Q: The target is a ubiquitin-protein ligase from lamiids, possibly a single domain of it.

Target sequence: MEIHCPNIRGIRRNGFVQPFLSSTLIKCFPSLKLLNLSDSSIGDRDLLTLVTSNSRLEYLDIMRCQSLMLYMHIIKGAHRRIAEIHYD

Starting antibody Fv: VH: EVQLVESGGGLVQPGGSLRLSCVASGLTLSHRDVSWVRQAPGKGLEWVSAINGSDDNTYYSDSVKGRFTISRDSSMNTLYLQMDSLRVEDTAVYFCARHLMVLRPREGGVTRYFSYWGQGTLVTVSS VL: QSVVTQPPSVSAAPGQKVTISCSGGSFNSGDYFVSWYQQLPGTAPKLLIYDNPFRSSGIPDRFSGSKSGTSATLDITGLQTGDEADYYCGTTERNRYSTVFGGGTKLTVL

Structure prediction before any mutation:
């Protein structure tokens, strides 16, 4: 079954984040430029996928994500197209 | 609920020592950038010290370098400030603050701000 | 010498607007970043604005920050009596752990 995603440039999603969300977001929203995942349950594995993918993402917010442990190692490999990553 | 709770302040004579603690709940201090910031009575804010979350490198303002030591115990979710050779000008409320950061991958730089603050603990250095 | 200057006090009536300035010698270099903190009487500072224009979580949009040339400003519109506090700007640079705070501005709501 093929899924056709709309041409959306920004998404804000707080709270619970399902496993493998990063690959789904990239596939379903190929023009996504702004992603706010603050207060979500995103883990290190999904963050790694998200920031190293050849995406059109320009802005990422991962503040207050309690499941992130080794974020500094992960975001240092972030794709250079990403203009800003907001984190704590 | 997110809380940072400082303790260990008190009255001490010049040349004395104190150890401040900051216990976090509802947020982790493990692998996070954290600072001490102080405020002398009736005065403004002054950054004192920071510890980097990735490599535990430590940083100090010139006013305290060589006298203060920042450290953390990740198992206790606690930040410490060991203050030695205290002076009257060290009299202040000491706040623990966890950083908020903005990374710019293209330009390769990080800027740091203070998003969570504790209530502070008063240190009075007086003869 | 890197001194960050704020007016010592400002005042306005409820419902009005105030602007608090933040300036200093380091602003001339152009590679500085501004944050704003509110300190209610007897409490810890609270982050309002970071990285020049960004509002911290839960901060209403009647608080706004901007940076221009040699200065930065905090604008507060729709003033409320609960906004009566001390306001501090902080300046930093890339890869620096330190922040240089302004001397603070006391806001009185008359």
């Amino acid at each position: 079954m093929e899924i056709h995603c709309p041409n959306i440039r920004g998404i804000r999603r707080n709270g619970f984040v399902q496993p493998f969300l990063s690959s789904t977001l990239i596939k379903c929203f190929p023009s996504l430029k702004l992603l706010n995942l603050s207060d979500s349950s995103i883990g290190d594995r999904d963050l790694l996928t998200l920031v190293t993918s050849n995406s059109r993402l320009e802005y990422l917010d991962i503040m207050r994500c309690q499941s992130l442990m080794l974020y500094m190692h992960i975001i240092k490999g972030a794709h250079r197209r990403i203009a800003e990553i907001h984190y704590d | 609920e997110v809380q940072l709770v400082e303790s260990g302040g008190g009255l001490v004579q010049p040349g004395g020592s104190l150890r401040l603690s900051c216990v976090a709940s509802g947020l982790t201090l493990s692998h996070r950038d954290v600072s001490w910031v102080r405020q002398a009575p009736g005065k403004g804010l002054e950054w004192v010290s920071a510890i980097n979350g990735s490599d535990d490198n430590t940083y100090y303002s010139d006013s305290v370098k060589g006298r203060f030591t920042i450290s953390r115990d990740s198992s206790m979710n606690t930040l410490y400030l060991q203050m030695d050779s205290l002076r009257v000008e060290d009299t202040a409320v000491y706040f623990c603050a966890r950083h908020l950061m903005v990374l710019r991958p293209r330009e390769g730089g990080v800027t740091r701000y203070f998003s969570y603050w504790g209530q502070g603990t008063l240190v009075t250095v007086s003869s | 010498q890197s001194v960050v200057t704020q007016p010592p006090s400002v005042s306005a009536a409820p419902g009005q607007k105030v602007t608090i300035s933040c300036s200093g010698g380091s602003f001339n270099s152009g590679d500085y970043f501004v944050s704003w903190y509110q300190q209610l009487p007897g409490t810890a500072p609270k982050l309002l604005i970071y990285d020049n224009p960004f509002r911290s979580s839960g901060i209403p949009d009647r608080f706004s920050g901007s940076k221009s040339g040699t200065s930065a400003t905090l604008d507060i519109t729709g003033l409320q009596t609960g906004d009566e506090a001390d306001y501090y700007c902080g300046t930093t640079e890339r890869n620096r752990y330190s922040t240089v705070f302004g001397g603070g501005t006391k806001l009185t709501v008359l």

A: Every structure and binding change here is a computational prediction, not an experimental observation.

Q: Numbering each chain sequentially, what does heavy-chain Leu103Phe do?

A: It is computed to be favorable. In CDR-H3, leucine lies against target Ile75 and Ile85. Phenylalanine keeps the backbone hydrogen bond to Ile85 but rests on Ile75 and Lys76, so its broader ring may cover that helix better. This mutant becomes the parent.

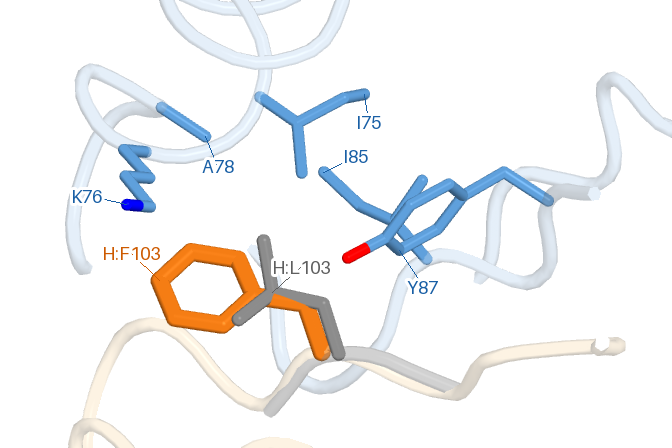
Heavy-chain Leu103Phe, old side chain gray and new orange, with target Ile75, Lys76 and Ile85 in blue. Dashes in these pictures mark polar contacts in a single prediction; only those that persist from model to model count as bonds in the text.

Q: What about heavy-chain Val102Gln with Phe103Asp?

A: The pair is expected to hurt. Gln102 keeps valine's contact with target His86 and adds a hydrogen bond to Glu84, but Asp103 loses Ile75 and Lys76. Putting a charge beside a hydrophobic patch is a plausible cost, though the two effects are not separated.

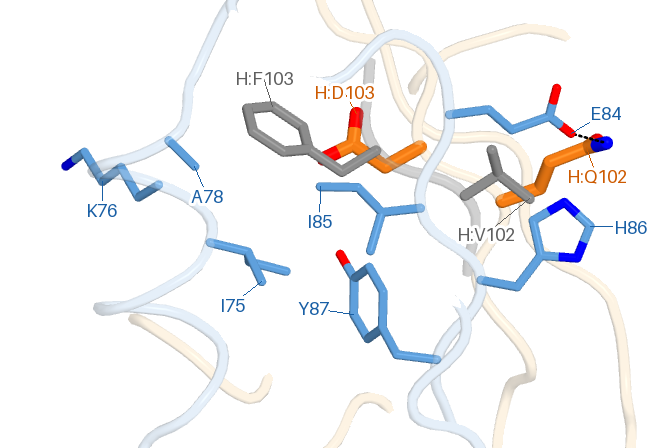
Heavy-chain Val102Gln and Phe103Asp near target Ile75, Lys76, Glu84 and His86.

Q: And heavy-chain Met101Pro with Phe103Leu?

A: This mutant is inferior by the score. Proline still touches target Tyr87, but lacks a backbone NH and loses methionine's hydrogen bond to it, along with the Asp88 contact. Leu103 trades Lys76 for Ile85, undoing the earlier gain, so proline's share is uncertain.

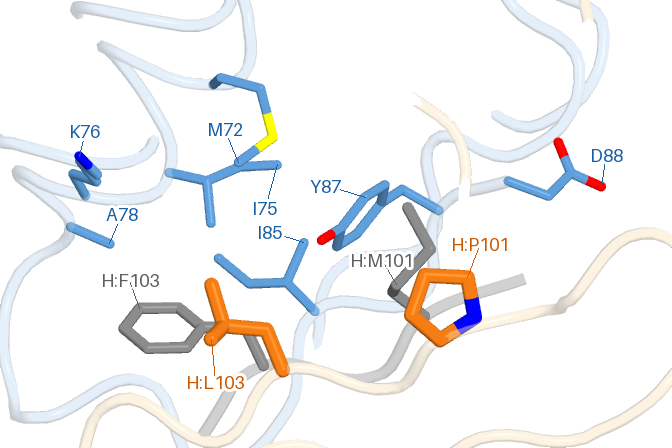
Heavy-chain Met101Pro and Phe103Leu with target Ile75, Ile85 and Tyr87.

Q: How do heavy-chain Arg98Lys and Phe103Trp fare?

A: They are computed to be unfavorable. Lysine preserves the salt bridge to target Asp88, and tryptophan adds His79 and Ile85 to phenylalanine's contacts. However, heavy-chain Arg32 loses its hydrogen bond to target Tyr71, and Pro105 slips off target Ile82. The bulkier ring may displace its neighbors, or lysine may anchor less well.

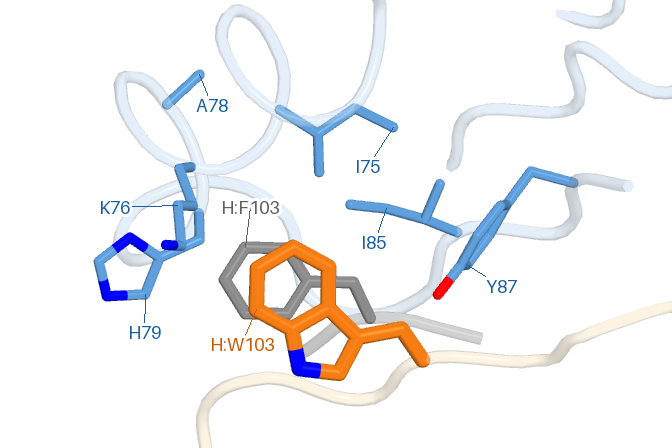
Heavy-chain Phe103Trp among target Ile75, Lys76, His79 and Ile85.

Q: What happens with light-chain Ser57Ala?

A: The score is about level. Either residue at this CDR-L2 position only grazes target Arg64, so the hydroxyl seems dispensable. The parent stays.

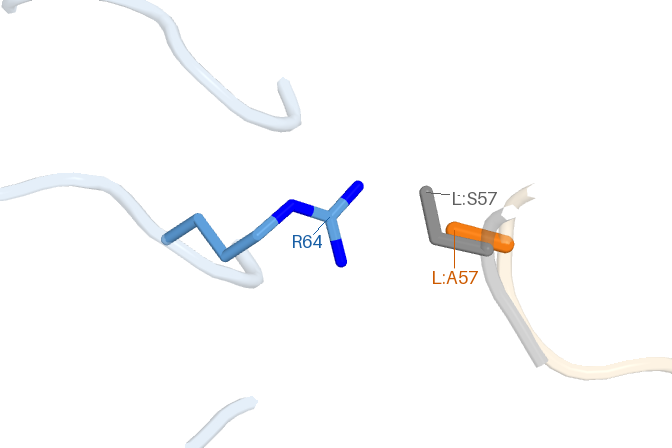
Light-chain Ser57Ala beside target Arg64.

Q: And heavy-chain Glu107Tyr?

A: It is expected to make little difference and is not kept. Glutamate brushes target Ala83, and tyrosine finds no lasting partner.

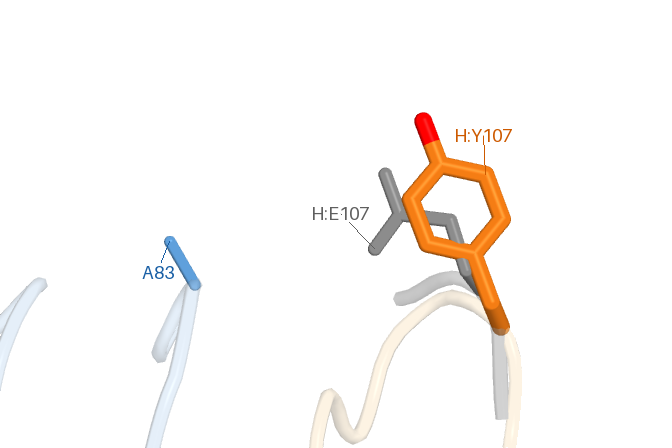
Heavy-chain Glu107Tyr near target Ala83.

Q: What about heavy-chain Met101Ser with Glu107Thr?

A: This mutant is superior by the score and becomes the parent. Serine gives up target Asp88 but retains both packing and the backbone hydrogen bond with Tyr87. Thr107 has no stable contact, while heavy-chain His31, Ser54 and Val102 gain target Met69, Met72 and Glu84, respectively. A smaller residue at 101 may let the loops settle, but neither mutation can be credited alone.

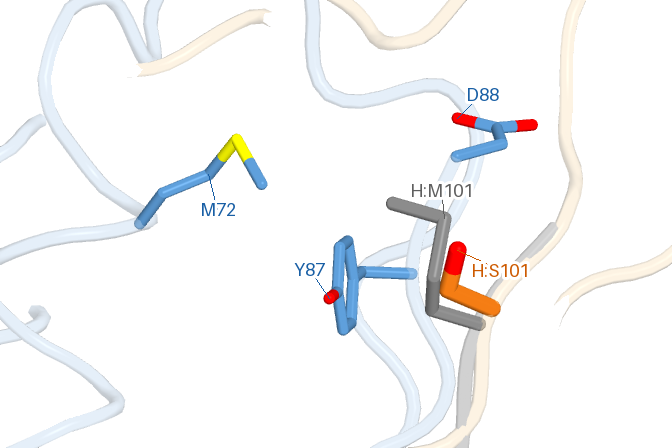
Heavy-chain Met101Ser with target Met72, Tyr87 and Asp88.

Q: What do heavy-chain Gly26Leu and Tyr116Thr do?

A: They are computed to be neutral, so the parent stands. In CDR-H1, a faint contact with target Gln66 becomes a hydrogen bond from Leu26's backbone. Thr116 loses tyrosine's slight touch on target Arg64. Both sites appear peripheral.

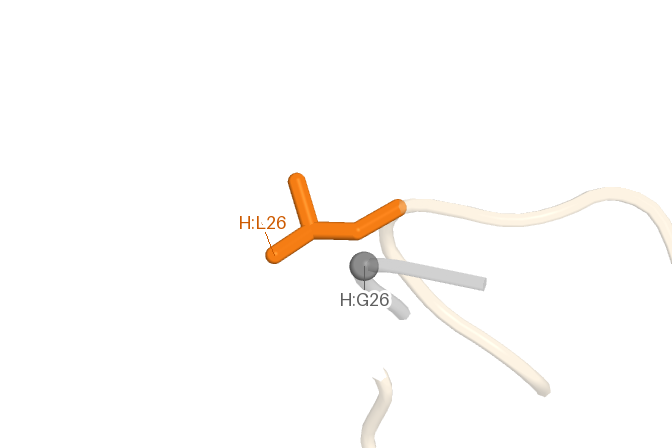
Heavy-chain Gly26Leu, with no target residue close enough to draw.

Q: And heavy-chain Leu100Lys with Ser101Asn?

A: Together they are expected to hurt. Lys100 still leans on target Met63, and Asn101 keeps serine's interactions with Tyr87. Heavy-chain His31 leaves target Leu70 and hydrogen-bonds to Tyr71, but the contacts do not clearly explain the decline.

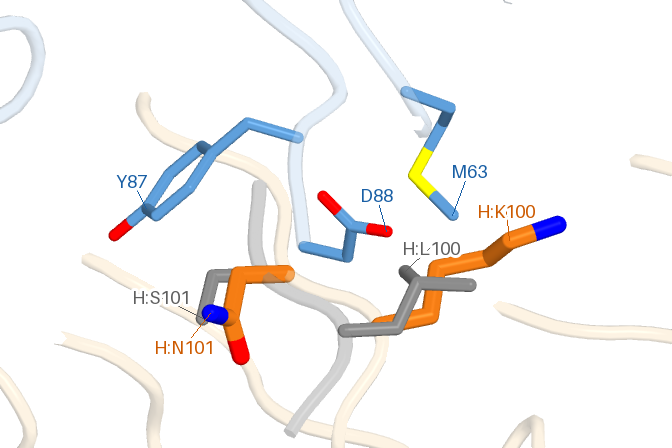
Heavy-chain Leu100Lys and Ser101Asn with target Met63 and Tyr87.

Q: How does heavy-chain Pro105Asp compare?

A: It is far inferior by the score. Proline nestles against target Ala78 and Ile82. Aspartate abandons both for Ala83, where it makes a backbone hydrogen bond. That apparently cannot replace a nonpolar ring that also stiffens CDR-H3.

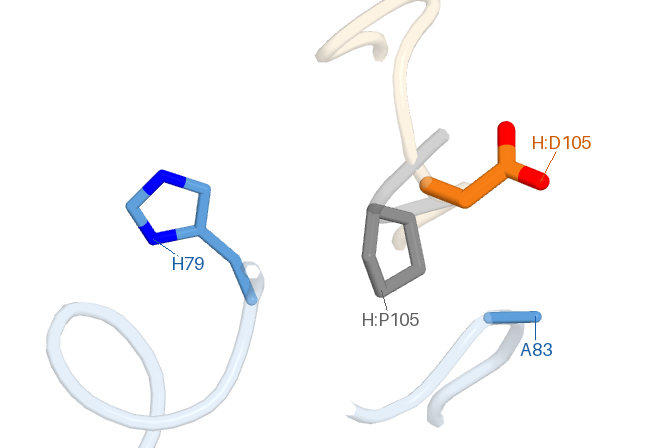
Heavy-chain Pro105Asp near target His79 and Ala83, with the old binder overlaid on the new pose.

Q: What about heavy-chain Ser54Gln with His99Lys?

A: No real change is computed, and neither is retained. Gln54 in CDR-H2 touches target Met72 as serine does, and Lys99, like histidine, only skims Asp88 without forming a salt bridge.

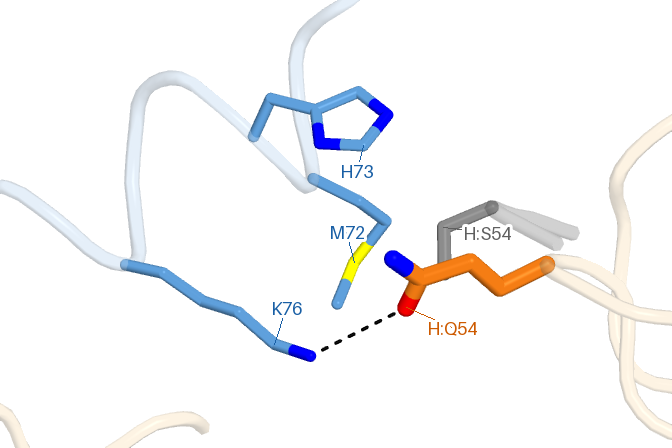
Heavy-chain Ser54Gln near target Met72, His73 and Lys76.

Q: And heavy-chain Gly26Leu with Leu100Arg?

A: The mutant ties with the parent, which stays. Leu26 again bonds through its backbone to target Gln66. Arg100 keeps the Met63 contact and gains a salt bridge to target Asp61, but also approaches the positive Arg64. Attraction and repulsion may cancel.

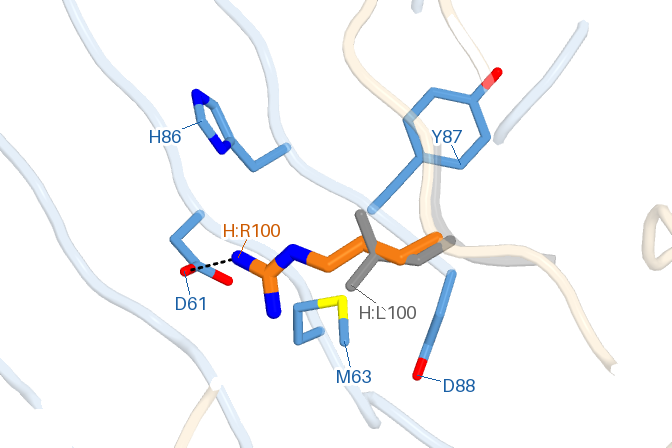
Heavy-chain Leu100Arg with target Asp61 and Met63.

Q: What comes of heavy-chain Val102Thr with light-chain Phe54Arg?

A: They are expected to help, and both carry forward. Threonine, shaped much like valine, keeps target Glu84 and His86 and adds a hydrogen bond to His86. Arg54 keeps phenylalanine's contact with His86 and turns simple packing on Glu84 into a salt bridge. Both plausibly suit this polar strand, though their contributions are not separated.

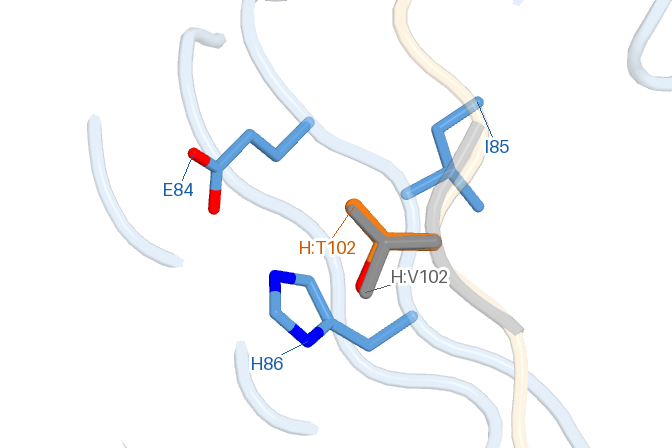
Heavy-chain Val102Thr against target Glu84, Ile85 and His86.

Q: And heavy-chain Thr28Ala?

A: It is expected neither to help nor to hurt. Alanine drops threonine's marginal contact with target Gln66, which seems to matter little. The parent is unchanged.

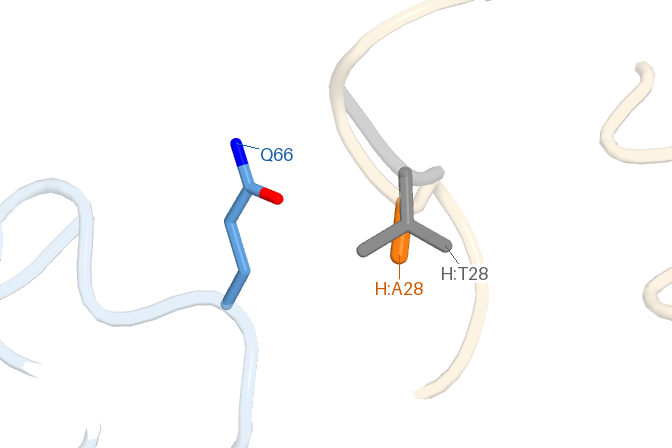
Heavy-chain Thr28Ala near target Gln66.

Q: What does heavy-chain Ser115Ile do?

A: The score hardly moves, so serine stays. A glancing contact with target Asp88 gives way to an equally faint one with Met63, probably burying little of the isoleucine.

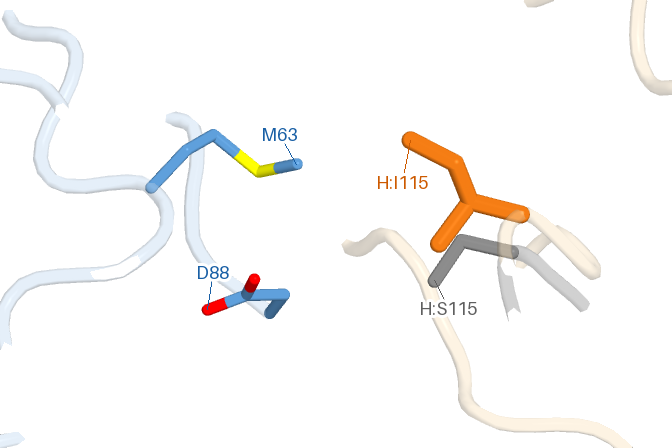
Heavy-chain Ser115Ile with target Met63 and Asp88.

Q: How about light-chain Asp51Ser with Arg54Asn?

A: The pair is computed to be neutral and is not adopted. Ser51 removes a negative charge near target Glu84, while Asn54 forfeits the salt bridge to it and the packing on His86. Relieved repulsion may offset lost attraction.

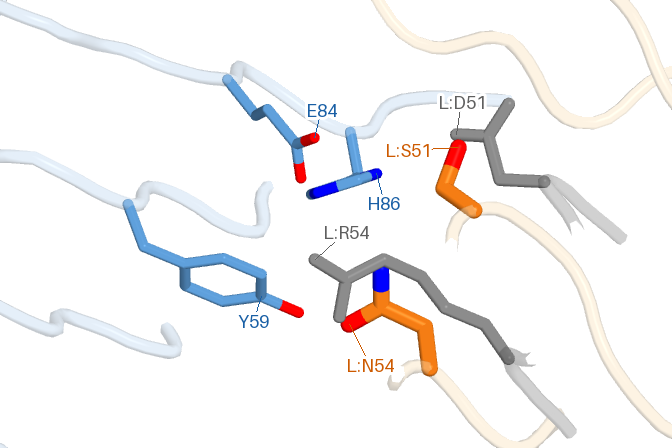
Light-chain Asp51Ser and Arg54Asn near target Tyr59, Glu84 and His86.

Q: And heavy-chain Asp33Glu with light-chain Tyr50His?

A: They score about the same as the parent, which stays. Glu33 retains the contact with target Met72. Framework His50 loses tyrosine's hydrogen bond and packing with target His86, but light-chain Asp51 is no longer close to target Glu84, which may compensate.

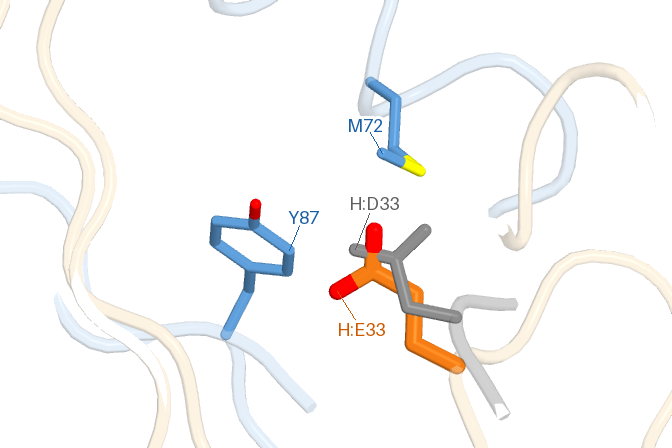
Heavy-chain Asp33Glu with target Met72 and Tyr87.

Q: What about heavy-chain Gly53Val with Ser101Thr?

A: This combination is computed to be unfavorable. Val53 loses glycine's slight touch on target Met72, while Thr101 holds Tyr87 as serine does. Heavy-chain Asp33 also leaves Met72, and light-chain Tyr50 lets go of target His86. Either branched side chain might be shifting the fit.

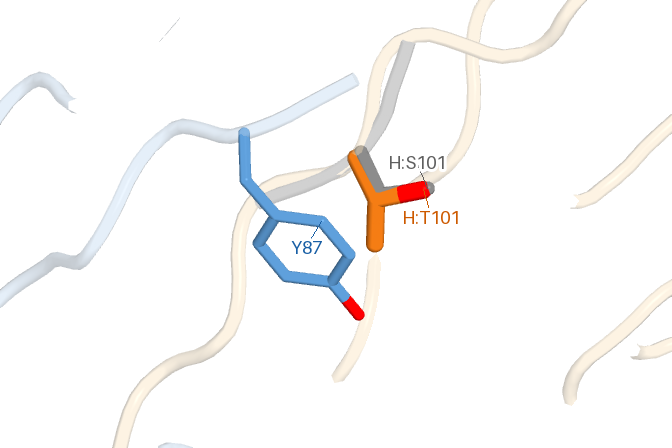
Heavy-chain Ser101Thr beside target Tyr87.

Q: Which design is best overall?

A: It carries heavy-chain Met101Ser, Val102Thr, Leu103Phe and Glu107Thr with light-chain Phe54Arg. It is far superior to the start by the score, and its interface is predicted with confidence.

Final sequence: VH: EVQLVESGGGLVQPGGSLRLSCVASGLTLSHRDVSWVRQAPGKGLEWVSAINGSDDNTYYSDSVKGRFTISRDSSMNTLYLQMDSLRVEDTAVYFCARHLSTFRPRTGGVTRYFSYWGQGTLVTVSS VL: QSVVTQPPSVSAAPGQKVTISCSGGSFNSGDYFVSWYQQLPGTAPKLLIYDNPRRSSGIPDRFSGSKSGTSATLDITGLQTGDEADYYCGTTERNRYSTVFGGGTKLTVL

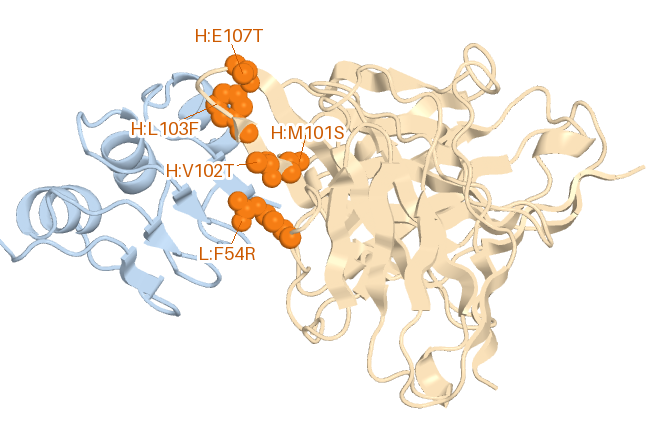
The final complex, with the target pale blue, the binder pale orange and the changed side chains as orange spheres.

Q: What does this target want from a binder?

A: The predictions favor a CDR-H3 that pairs with the target's strand, through backbone hydrogen bonds from heavy-chain 101 to Tyr87 and from 103 to Ile85. Heavy-chain Phe103 against target Ile75 and Lys76, and Pro105 against Ala78 and Ile82, have the clearest individual support. Small serine at 101 and threonine at 102, bonding to target His86, are favored within paired mutations.

Positive side chains suit the target's acids: heavy-chain Arg98 meets Asp88, while heavy-chain Arg104 and light-chain Arg54 meet Glu84. Heavy-chain Arg32 holds target Tyr71 and the nearby backbone.

The predictions argue most strongly against aspartate at heavy-chain 105. Aspartate or tryptophan at 103, and proline, asparagine or threonine at 101, also merit caution, although each appears only alongside another mutation. Changes at the rim, such as heavy-chain 28 and 115 or light-chain 57, are expected to offer little.